# Designing a nanobody against ribulose-phosphate 3-epimerase

Target, ribulose-phosphate 3-epimerase from Candidatus Magasanikbacteria: MSIVIPAILTKSKEVFEHQIKIIESVSELVQIDICDGEFVPDKTFDLSALKEVVTSARYDFHLMVKNPGQVIEQLYDLPNINRILFHIEQVQFPTAEIEHIHGYGHGAWIAVNPETSLEDIEGYLYQADGVLFLAVHPGKQGQVLLPEVLEKIKQCKIKHPTVRVGIDGGVKKEHIAELKAIGVDEICVGSAVFAAPDPAVAFKELQEMAR

Starting nanobody: QVQLQESGGGLVAAGGSLRLSCAASGNISSINMEGWYRQAPGKERELVASIVESGSTRYADSVKGRFTISRDNAKNTVYLAMASLKPEDTAVYYCAAYQRKKPDSPYINGKYDSYWGQGTQVTVSS

Backbone model:
């Protein structure tokens, strides 16, 4: 059984506000992709917009940023944070970052690029609350899911069966059955939801398939 | 409910030292992290230092090597030892504590609570 998490990636405060209001009616969780223009070329909307939005949804922050610690400190007074996911490749001391996120009371996940090996992350898998595998290279939209990431996920679940695993990037309806079969716990979906004519309906269909 | 009371602020010459104290009372058994924040006139509040339940610490770059956060669990008190003070360290310093509630489900963490003291003024004269 897997859950689907809708993922918002936008440069626009207005698009963010619109998308959150649509999806909050059907999902308790929303992943918010944060890009700083340094780790990846694009920059998302200003974090101050988060304080202006009232929502029932809980936020999972996927930080695609050069300095995750600095961004985490800007979020300290935001009341609806669920989890913070940071890219291990941008952090000198991942153990300390995980402890710090837990200190605020949030879930702490590591996120990994397609090229990052399982061996490079194994030291953190039991301290973190889970691992998010990117199935595309970060910062570019419209990419096709990289099949080699599915093999990495499969090997991770074989070797570490109790570790919670998520996937993000290029996920479409036709992938859901395979993702369930290889043991993915959480499926982040962006454009397959938000580019659909009715995003709330698209989300519900995907979630039903993931059950 | 958690109550936080800061003390130890005051006027000090540049290059001097101060030690701030933050005494915690009330329902303190589940505090996950404590920290010091500061707010200078016309600026946003910023983290100075934090300490998690395990004892691990974090510092703002502007204070590394000059400030030390520590905790006395017997007194339920967190300290900020400030050395080599500069005029730009002038601010109101606030103690904060973070307290996590039990998760509602495997996917949803409980909402956290934050508690703040009233602040103590630190003024560093040139």
């Amino acid at each position: 059984m897997s859950i689907v998490i809708p993922a918002i990636l936008t440069k626009s405060k207005e698009v963010f506000e619109h998308q959150i209001k649509i999806i909050e009616s059907v999902s308790e969780l929303v992943q918010i992709d944060i890009c700083d223009g340094e780790f990846v070329p694009d920059k998302t909307f200003d974090l101050s917009a988060l304080k202006e939005v009232v929502t029932s949804a809980r936020y999972d922050f996927h930080l695609m940023v050069k300095n995750p610690g600095q961004v985490i400190e800007q979020l300290y007074d935001l009341p609806n944070i669920n989890r913070i996911l940071f890219h291990i490749e941008q952090v000198q001391f991942p153990t300390a970052e995980i402890e710090h996120i837990h200190g605020y009371g949030h879930g702490a996940w590591i996120a990994v690029n397609p090229e990052t090996s399982l061996e490079d992350i194994e030291g953190y898998l039991y301290q973190a609350d889970g691992v998010l595998f990117l199935a595309v290279h970060p910062g570019k939209q419209g990419q096709v899911l990289l099949p080699e990431v599915l093999e990495k996920i499969k090997q991770c679940k074989i070797k570490h069966p109790t570790v919670r695993v998520g996937i993000d990037g290029g996920v479409k309806k036709e992938h859901i059955a395979e993702l369930k079969a290889i043991g993915v716990d959480e499926i982040c979906v962006g454009s397959a939801v938000f580019a659909a004519p009715d995003p709330a309906v698209a989300f519900k269909e995907l979630q039903e398939m993931a059950r | 409910q958690v109550q936080l009371q800061e003390s130890g602020g005051g006027l000090v010459a540049a290059g001097g030292s101060l030690r701030l104290s933050c005494a915690a009372s009330g329902n303190i058994s589940s505090i996950n992290m404590e920290g010091w924040y500061r707010q200078a006139p016309g600026k946003e509040r910023e983290l100075v230092a934090s300490i998690v339940e395990s004892g691990s610490t974090r510092y703002a770059d502007s204070v590394k090597g000059r400030f030390t956060i520590s905790r006395d669990n017997a007194k339920n008190t967190v300290y900020l030892a400030m050395a080599s003070l500069k005029p730009e360290d002038t601010a109101v310093y606030y103690c904060a504590a973070y307290q996590r509630k039990k998760p509602d489900s495997p996917y949803i963490n409980g909402k956290y609570d934050s508690y703040w003291g009233q602040g103590t003024q630190v003024t560093v004269s040139s």

The modelled site spans helices, loops and strands. The binder's CDR1 and CDR2 meet the target's helical stretch from Glu97 to Tyr104, its framework rests against target Glu73 and Tyr76, and its CDR3 reaches toward target Leu29, Asn82 and His106.

All structures and binding effects here are computed estimates, untested by experiment. Numbering runs sequentially along each chain, without an antibody numbering scheme. Each round applies substitutions to the baseline, the best binder so far.

## Round 1: p.Val52Lys and p.Arg58Gln

Problem. Binder Val52 lies against target Glu99 and His100, while binder Arg58 touches His100 and forms a salt bridge with target Glu97. True or false: this variant is predicted to outperform the baseline.

Solution. False, it is predicted to underperform badly, and no reliable pose emerges. Glutamine cannot preserve the salt bridge, and lysine may fit poorly in valine's compact space.

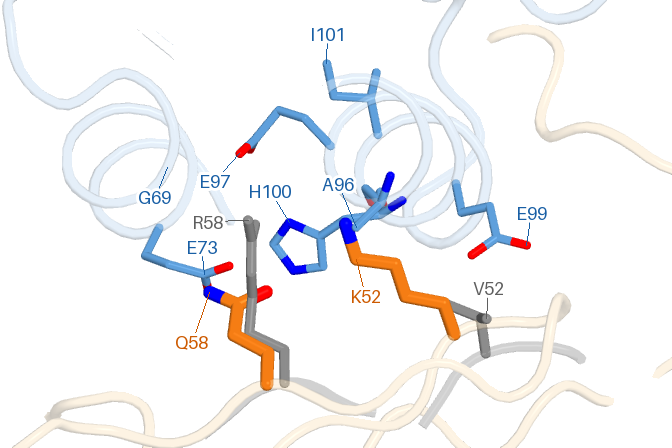
p.Val52Lys and p.Arg58Gln overlaid on the baseline pose near target Glu97, Glu99 and His100, with old side chains gray, new ones orange and target residues blue. Here and below, any dashes link polar atoms that lie close in one sampled model; some don't hold up in repeat predictions, and the text doesn't count them.

## Round 2: p.Asn32Gln and p.Ser50Tyr

Problem. Binder Asn32 rests on target Gly103, and binder Ser50 grazes target His100. With only these differences, would predicted binding remain the same?

Solution. No, it would fall sharply, leaving the pose uncertain. Both side chains grow, so crowding against the helix is plausible.

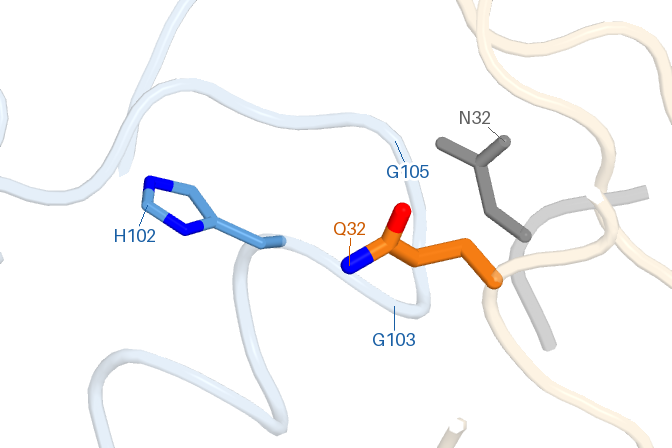
p.Asn32Gln beside target His102, Gly103 and Gly105.

## Round 3: p.Asn32Thr, p.Arg58Tyr, p.Lys111Arg and p.Tyr112Arg

Problem. Binder Asn32 meets target Gly103, binder Arg58 pairs with target Glu97, and binder Lys111 skims target Arg58 and Pro79. Binder Tyr112 contacts target His106 and hydrogen-bonds to the Tyr76 and Leu78 backbone. True or false: these substitutions would favor modelled binding.

Solution. False; they would strongly disfavor it, and the model finds no dependable placement. Losing the salt bridge or the ring at binder position 112 could be responsible.

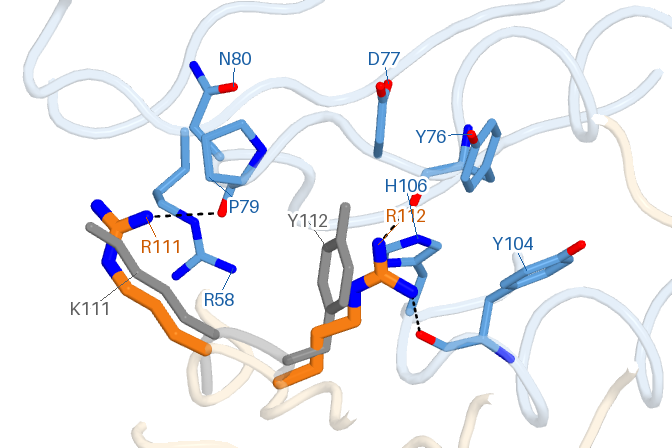
p.Lys111Arg and p.Tyr112Arg near target Arg58, Tyr76 and His106.

## Round 4: p.Gly110His and p.Tyr112Leu

Problem. Binder Gly110 brushes target Arg58 and Gly105, and binder Tyr112 lies between the target's Tyr76 loop and His106. True or false: this variant is expected to beat the baseline.

Solution. False, it is expected to fall far behind, with no settled pose. Histidine may crowd the turn that glycine allows, and leucine lacks a flat ring to offer target His106.

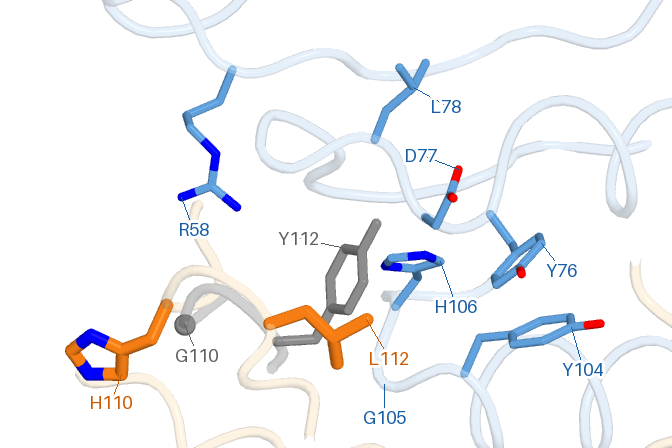
p.Gly110His and p.Tyr112Leu near target Arg58, Gly105 and His106.

## Round 5: p.Ser56Ala and p.Pro106Val

Problem. Binder Ser56 and Pro106 lightly touch target Glu99 and Arg164, respectively. If only these two change, does predicted binding hold steady?

Solution. No, it drops greatly. Ala56 grazes target Ala96 and His100, and Val106 still skims Arg164. Binder Arg100 gains bonds to target His102 and Asp129, but binder Asn32 and Tyr98 leave target Gly103 and Tyr104. Removing proline's constraint may reshape CDR3.

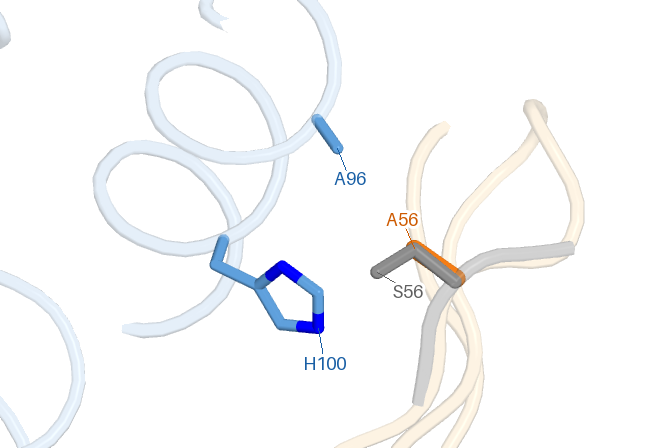
p.Ser56Ala near target Ala96 and His100.

## Round 6: p.Asn32Phe and p.Tyr112Phe

Problem. Binder Asn32 sits on target Gly103, while binder Tyr112 contacts target His106 and bonds to the Tyr76 and Leu78 backbone. True or false: this pair would favor predicted binding.

Solution. False; it would heavily disfavor it, and the pose is unresolved. Phe112 lacks the hydroxyl but keeps the ring, so the bulk of Phe32 against the target helix seems the likelier cause.

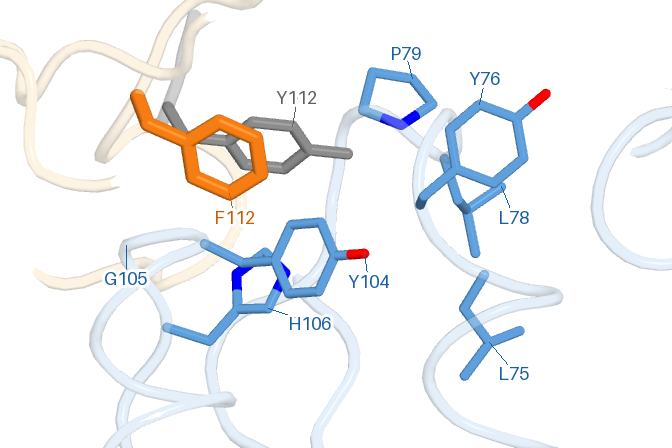
p.Tyr112Phe among target Tyr76, Leu78 and His106.

## Round 7: p.Arg58Tyr and p.Asn109Asp

Problem. Binder Arg58 pairs with target Glu97, and binder Asn109 hydrogen-bonds to target Arg58 and Asn82. True or false: the variant would outdo the baseline in modelled binding.

Solution. False, it would do far worse, with no trustworthy pose. Tyrosine forfeits the salt bridge, while aspartate loses asparagine's side-chain hydrogen-bond donor and may repel nearby target Asp129.

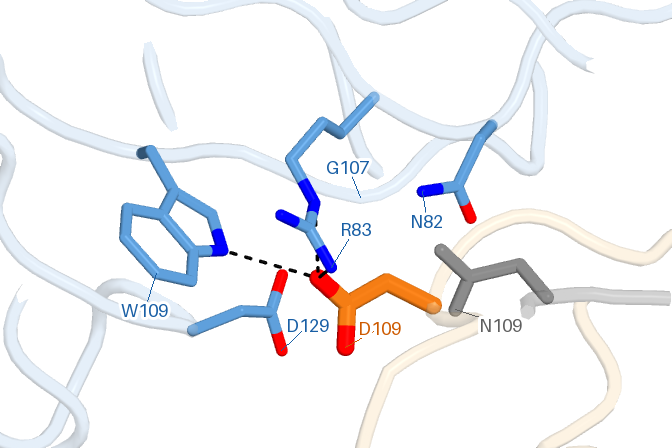
p.Asn109Asp near target Asn82, Arg83 and Asp129.

## Round 8: p.Ile108Tyr and p.Gly110Tyr

Problem. Binder Ile108 nestles against target Glu28 and Leu29, and binder Gly110 skims target Arg58 and Gly105. Would these substitutions alone leave predicted binding unchanged?

Solution. No, it would decrease. The pose shifts: Tyr108 only grazes target Asn82, while Tyr110 meets target Gly107 and hydrogen-bonds to Asp129. Binder Asn32, Tyr37 and Leu47 lose their contacts, suggesting that the rings fit only by displacing the nanobody.

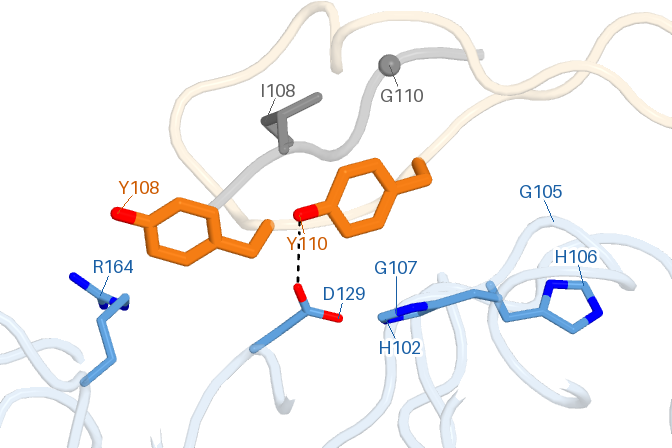
p.Ile108Tyr and p.Gly110Tyr with target Gly107, Asp129 and Arg164.

## Round 9: p.Ser50Asp, p.Val52Pro, p.Tyr107Asn and p.Gly110Ser

Problem. Binder Ser50 and Val52 face target His100, binder Tyr107 leans on target Ile3, Arg164 and Glu186, and binder Gly110 brushes target Gly105. True or false: this set would favor computed binding.

Solution. False; it would greatly disfavor it, yielding no credible pose. Asparagine may cover too little of tyrosine's patch, but any of the substitutions could contribute.

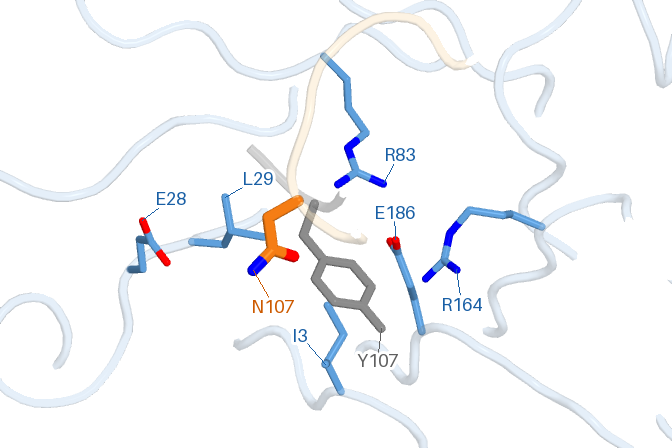
p.Tyr107Asn near target Ile3, Arg164 and Glu186.

## Round 10: p.Ser50Thr and p.Arg58His

Problem. Binder Ser50 grazes target His100, and binder Arg58 touches it while pairing with target Glu97. True or false: this variant is predicted to surpass the baseline.

Solution. False, it is predicted to underperform. The binder adopts a different pose, with His58 against target Gly123 and Thr50 just reaching it. Histidine, shorter and mostly neutral, probably cannot anchor CDR2 as arginine does.

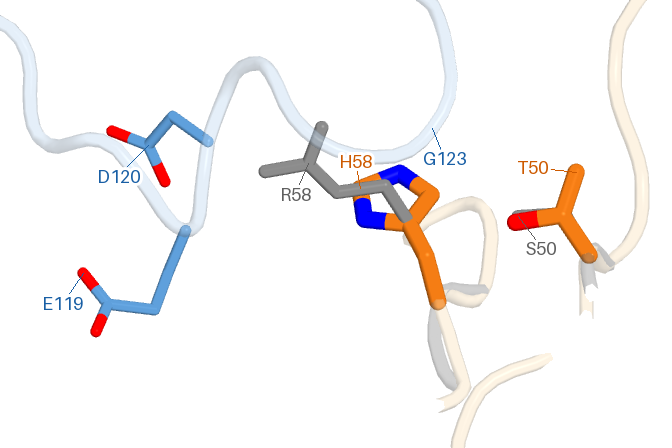
p.Ser50Thr and p.Arg58His near target Glu119, Asp120 and Gly123.

## Round 11: p.Ser50Glu and p.Tyr98Ser

Problem. Binder Ser50 skims target His100, and binder Tyr98 rests against target Tyr104. With only these changes, would expected binding stay level?

Solution. No, it would fall steeply, with no convincing pose. Serine removes an aromatic contact, and glutamate may be unwelcome facing an already acidic helix.

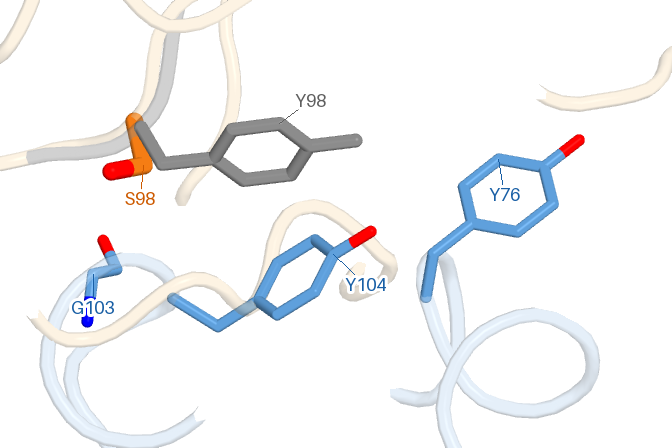
p.Tyr98Ser near target Tyr76, Gly103 and Tyr104.

## Round 12: p.Ile108Leu, p.Lys111Arg, p.Tyr112Phe and p.Ser114Leu

Problem. In the binder, Ile108 meets target Glu28 and Leu29, Lys111 grazes target Arg58 and Pro79, Tyr112 engages target Tyr76, Leu78 and His106, and Ser114 has no steady partner. True or false: these substitutions would favor predicted binding.

Solution. True, and all four enter the baseline. Leu108 contacts target Leu29 and Arg58, Arg111 lies against that arginine despite their like charges, Phe112 retains target His106, and Leu114 reaches target Asp77. Binder Tyr107 loses target Glu186, but binder Tyr98 now hydrogen-bonds to the target Tyr76 backbone, perhaps compensating for the missing hydroxyl. Closer CDR3 packing may explain the gain, though no substitution is isolated.

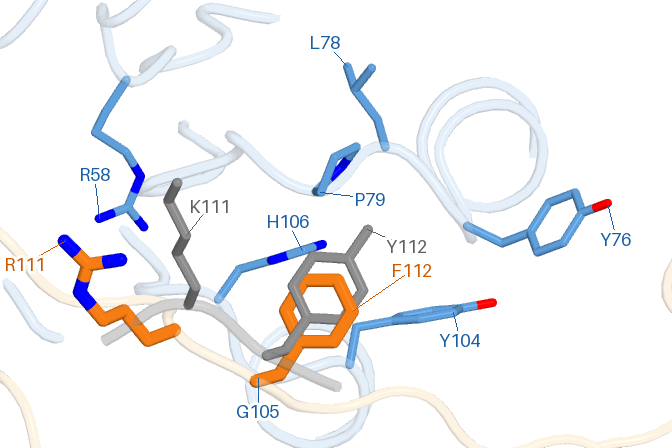
p.Lys111Arg and p.Tyr112Phe near target Arg58, Pro79 and His106.

## Round 13: p.Ser56Tyr, p.Tyr98Glu, p.Tyr107Gln and p.Phe112Val

Problem. In the binder, Ser56 brushes target Glu99, Tyr98 engages target Tyr76 and Tyr104, Tyr107 meets target Ile3 and Arg164, and Phe112 touches target His106. True or false: the variant is expected to outperform the baseline.

Solution. False, it is expected to trail far behind, without a reliable pose. Stripping three rings from CDR3 probably removes too much packing surface.

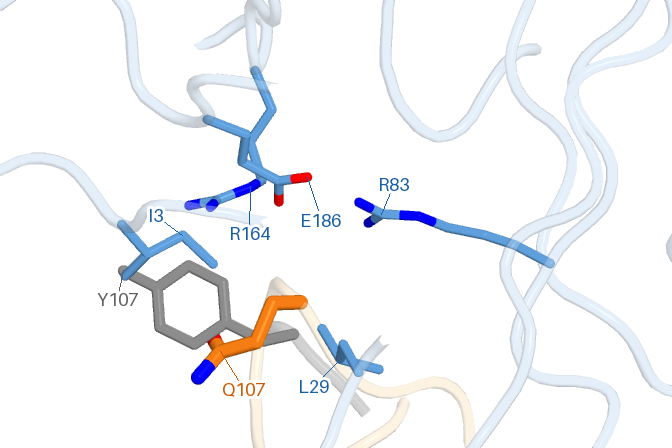
p.Tyr107Gln near target Ile3, Leu29 and Arg164.

## Round 14: p.Met33Val and p.Arg111Gln

Problem. Binder Met33 covers target Gly103 and Tyr104, and binder Arg111 lies against target Arg58. If nothing else differs, is predicted binding the same?

Solution. No, it is much weaker, and the placement is uncertain. Valine may lack methionine's reach, and any relief of charge repulsion by glutamine is evidently insufficient.

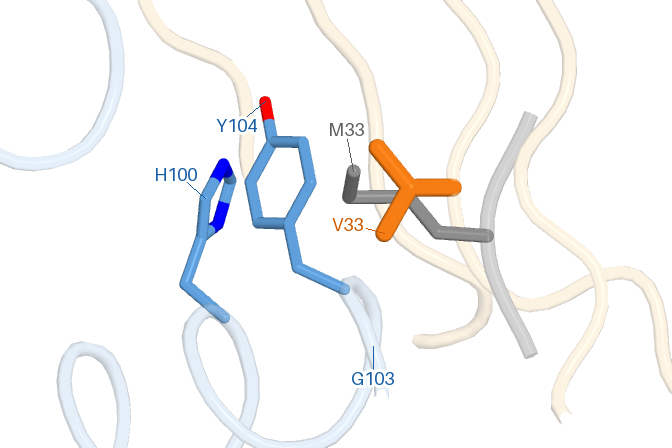
p.Met33Val beside target His100, Gly103 and Tyr104.

## Round 15: p.Thr57Leu and p.Gly110Phe

Problem. Binder Thr57 has no steady contact, while binder Gly110 lightly touches target Arg58, Ile81, Asn82 and Gly105 through Gly107. True or false: this pair would favor modelled binding.

Solution. False; it would markedly disfavor it. Leu57 grazes target His100, Phe110's backbone bonds to target Asn82, and binder Arg58 gains a salt bridge to target Glu73. However, binder Arg111 loses target Arg58. Glycine's enclosed position probably has little room for a ring.

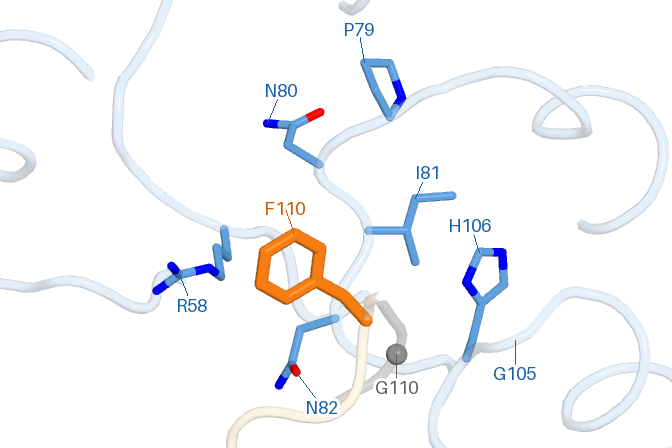
p.Gly110Phe among target Arg58, Asn82 and His106.

## Round 16: p.Asn32Thr and p.Ser50Pro

Problem. Binder Asn32 rests on target Gly103, and binder Ser50 skims target His100. True or false: this variant is predicted to beat the baseline.

Solution. True, it is predicted to bind better, and both substitutions are kept. Thr32 adds a hydrogen bond to the target Gly103 backbone, Pro50 still only grazes His100, and binder Ser56 now hydrogen-bonds to that histidine. Compact threonine seems to suit the helix end, and proline may steady CDR2. Thr32 also appears in round 3, whose loss therefore probably reflects the accompanying substitutions.

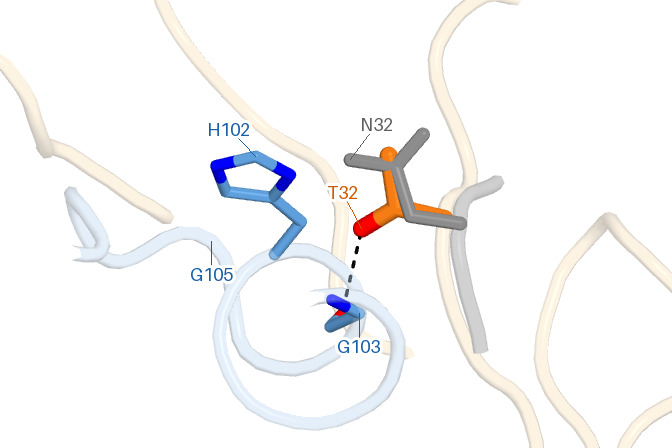
p.Asn32Thr beside target His102, Gly103 and Gly105.

## Round 17: p.Thr57Tyr and p.Phe112Thr

Problem. Binder Thr57 brushes target His100, and binder Phe112 sits against target Pro79 and His106. Would these substitutions alone preserve computed binding?

Solution. No, it would decrease sharply. Tyr57 still only brushes His100, while Thr112 bonds to the backbone of target Tyr104 and Gly105. Binder Tyr98, Tyr107 and Leu114 lose links to target Tyr76, Arg83 and Asp77, respectively, suggesting that the ring helps seat CDR3.

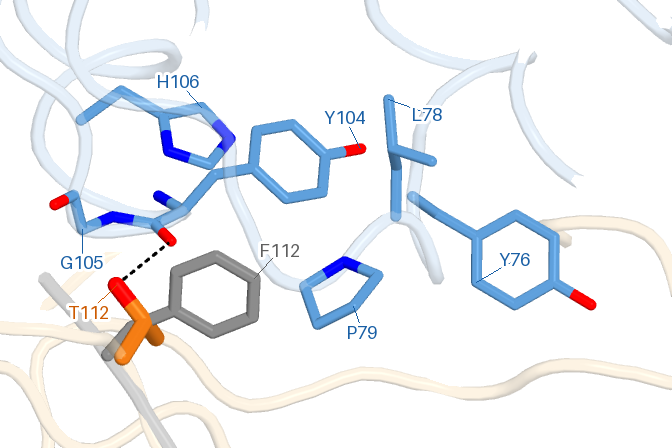
p.Phe112Thr near target Pro79, Tyr104, Gly105 and His106.

## Round 18: p.Glu34Met and p.Thr57Ala

Problem. Binder Glu34 has no steady target contact, and binder Thr57 grazes target His100. True or false: these substitutions would favor predicted binding.

Solution. True, and both join the baseline. Met34 has no steady partner either, and Ala57 still only grazes His100, so the contacts do not explain the gain.

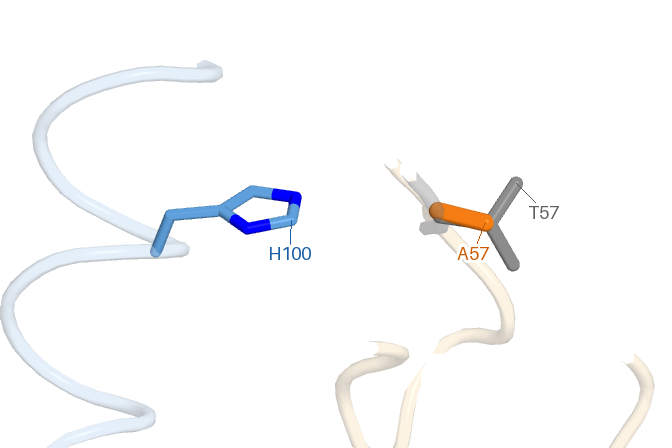
p.Thr57Ala near target His100.

## What this target wants from a binder

The best design combines rounds 12, 16 and 18, and is predicted to bind far better than the start, with a confidently modelled interface.

Final nanobody: QVQLQESGGGLVAAGGSLRLSCAASGNISSITMMGWYRQAPGKERELVAPIVESGSARYADSVKGRFTISRDNAKNTVYLAMASLKPEDTAVYYCAAYQRKKPDSPYLNGRFDLYWGQGTQVTVSS

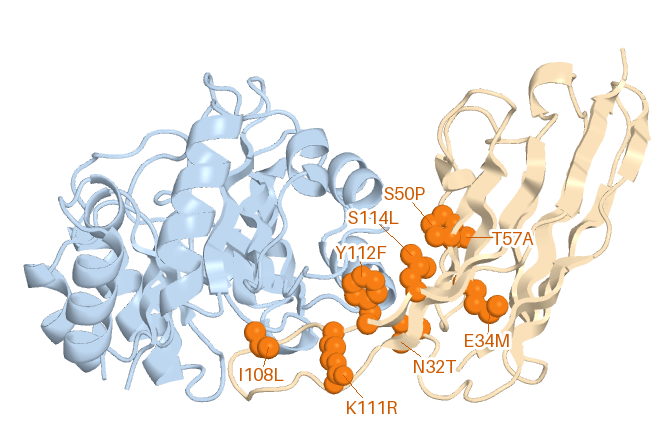
The final complex, with the target pale blue, the binder pale orange and side chains that differ from the start as orange spheres.

Along the target helix, the predictions favor compact binder Thr32 and flexible Met33 at target Gly103, binder Val52 and the hydroxyls of Ser54 and Ser56 at target Glu99 and His100, and positively charged binder Arg58 opposite target Glu97. Binder Tyr37, Leu47 and Trp116 supply framework packing against target Glu73 and Tyr76.

In CDR3, they favor rings at binder positions 98, 107 and 112, facing target Tyr104, Ile3 and His106, respectively, and leucines at 108 and 114, against target Leu29 and Asp77. Binder Asn109 and Gly110 provide an amide and an unhindered backbone for hydrogen bonds around target Asn82 and Arg83.

The predictions discourage bulk at binder positions 32 and 57, large or acidic residues at 50, any side chain at 110, and loss of binder Arg58 or the CDR3 rings. Because every round combines substitutions, these preferences remain inferences from recurring patterns.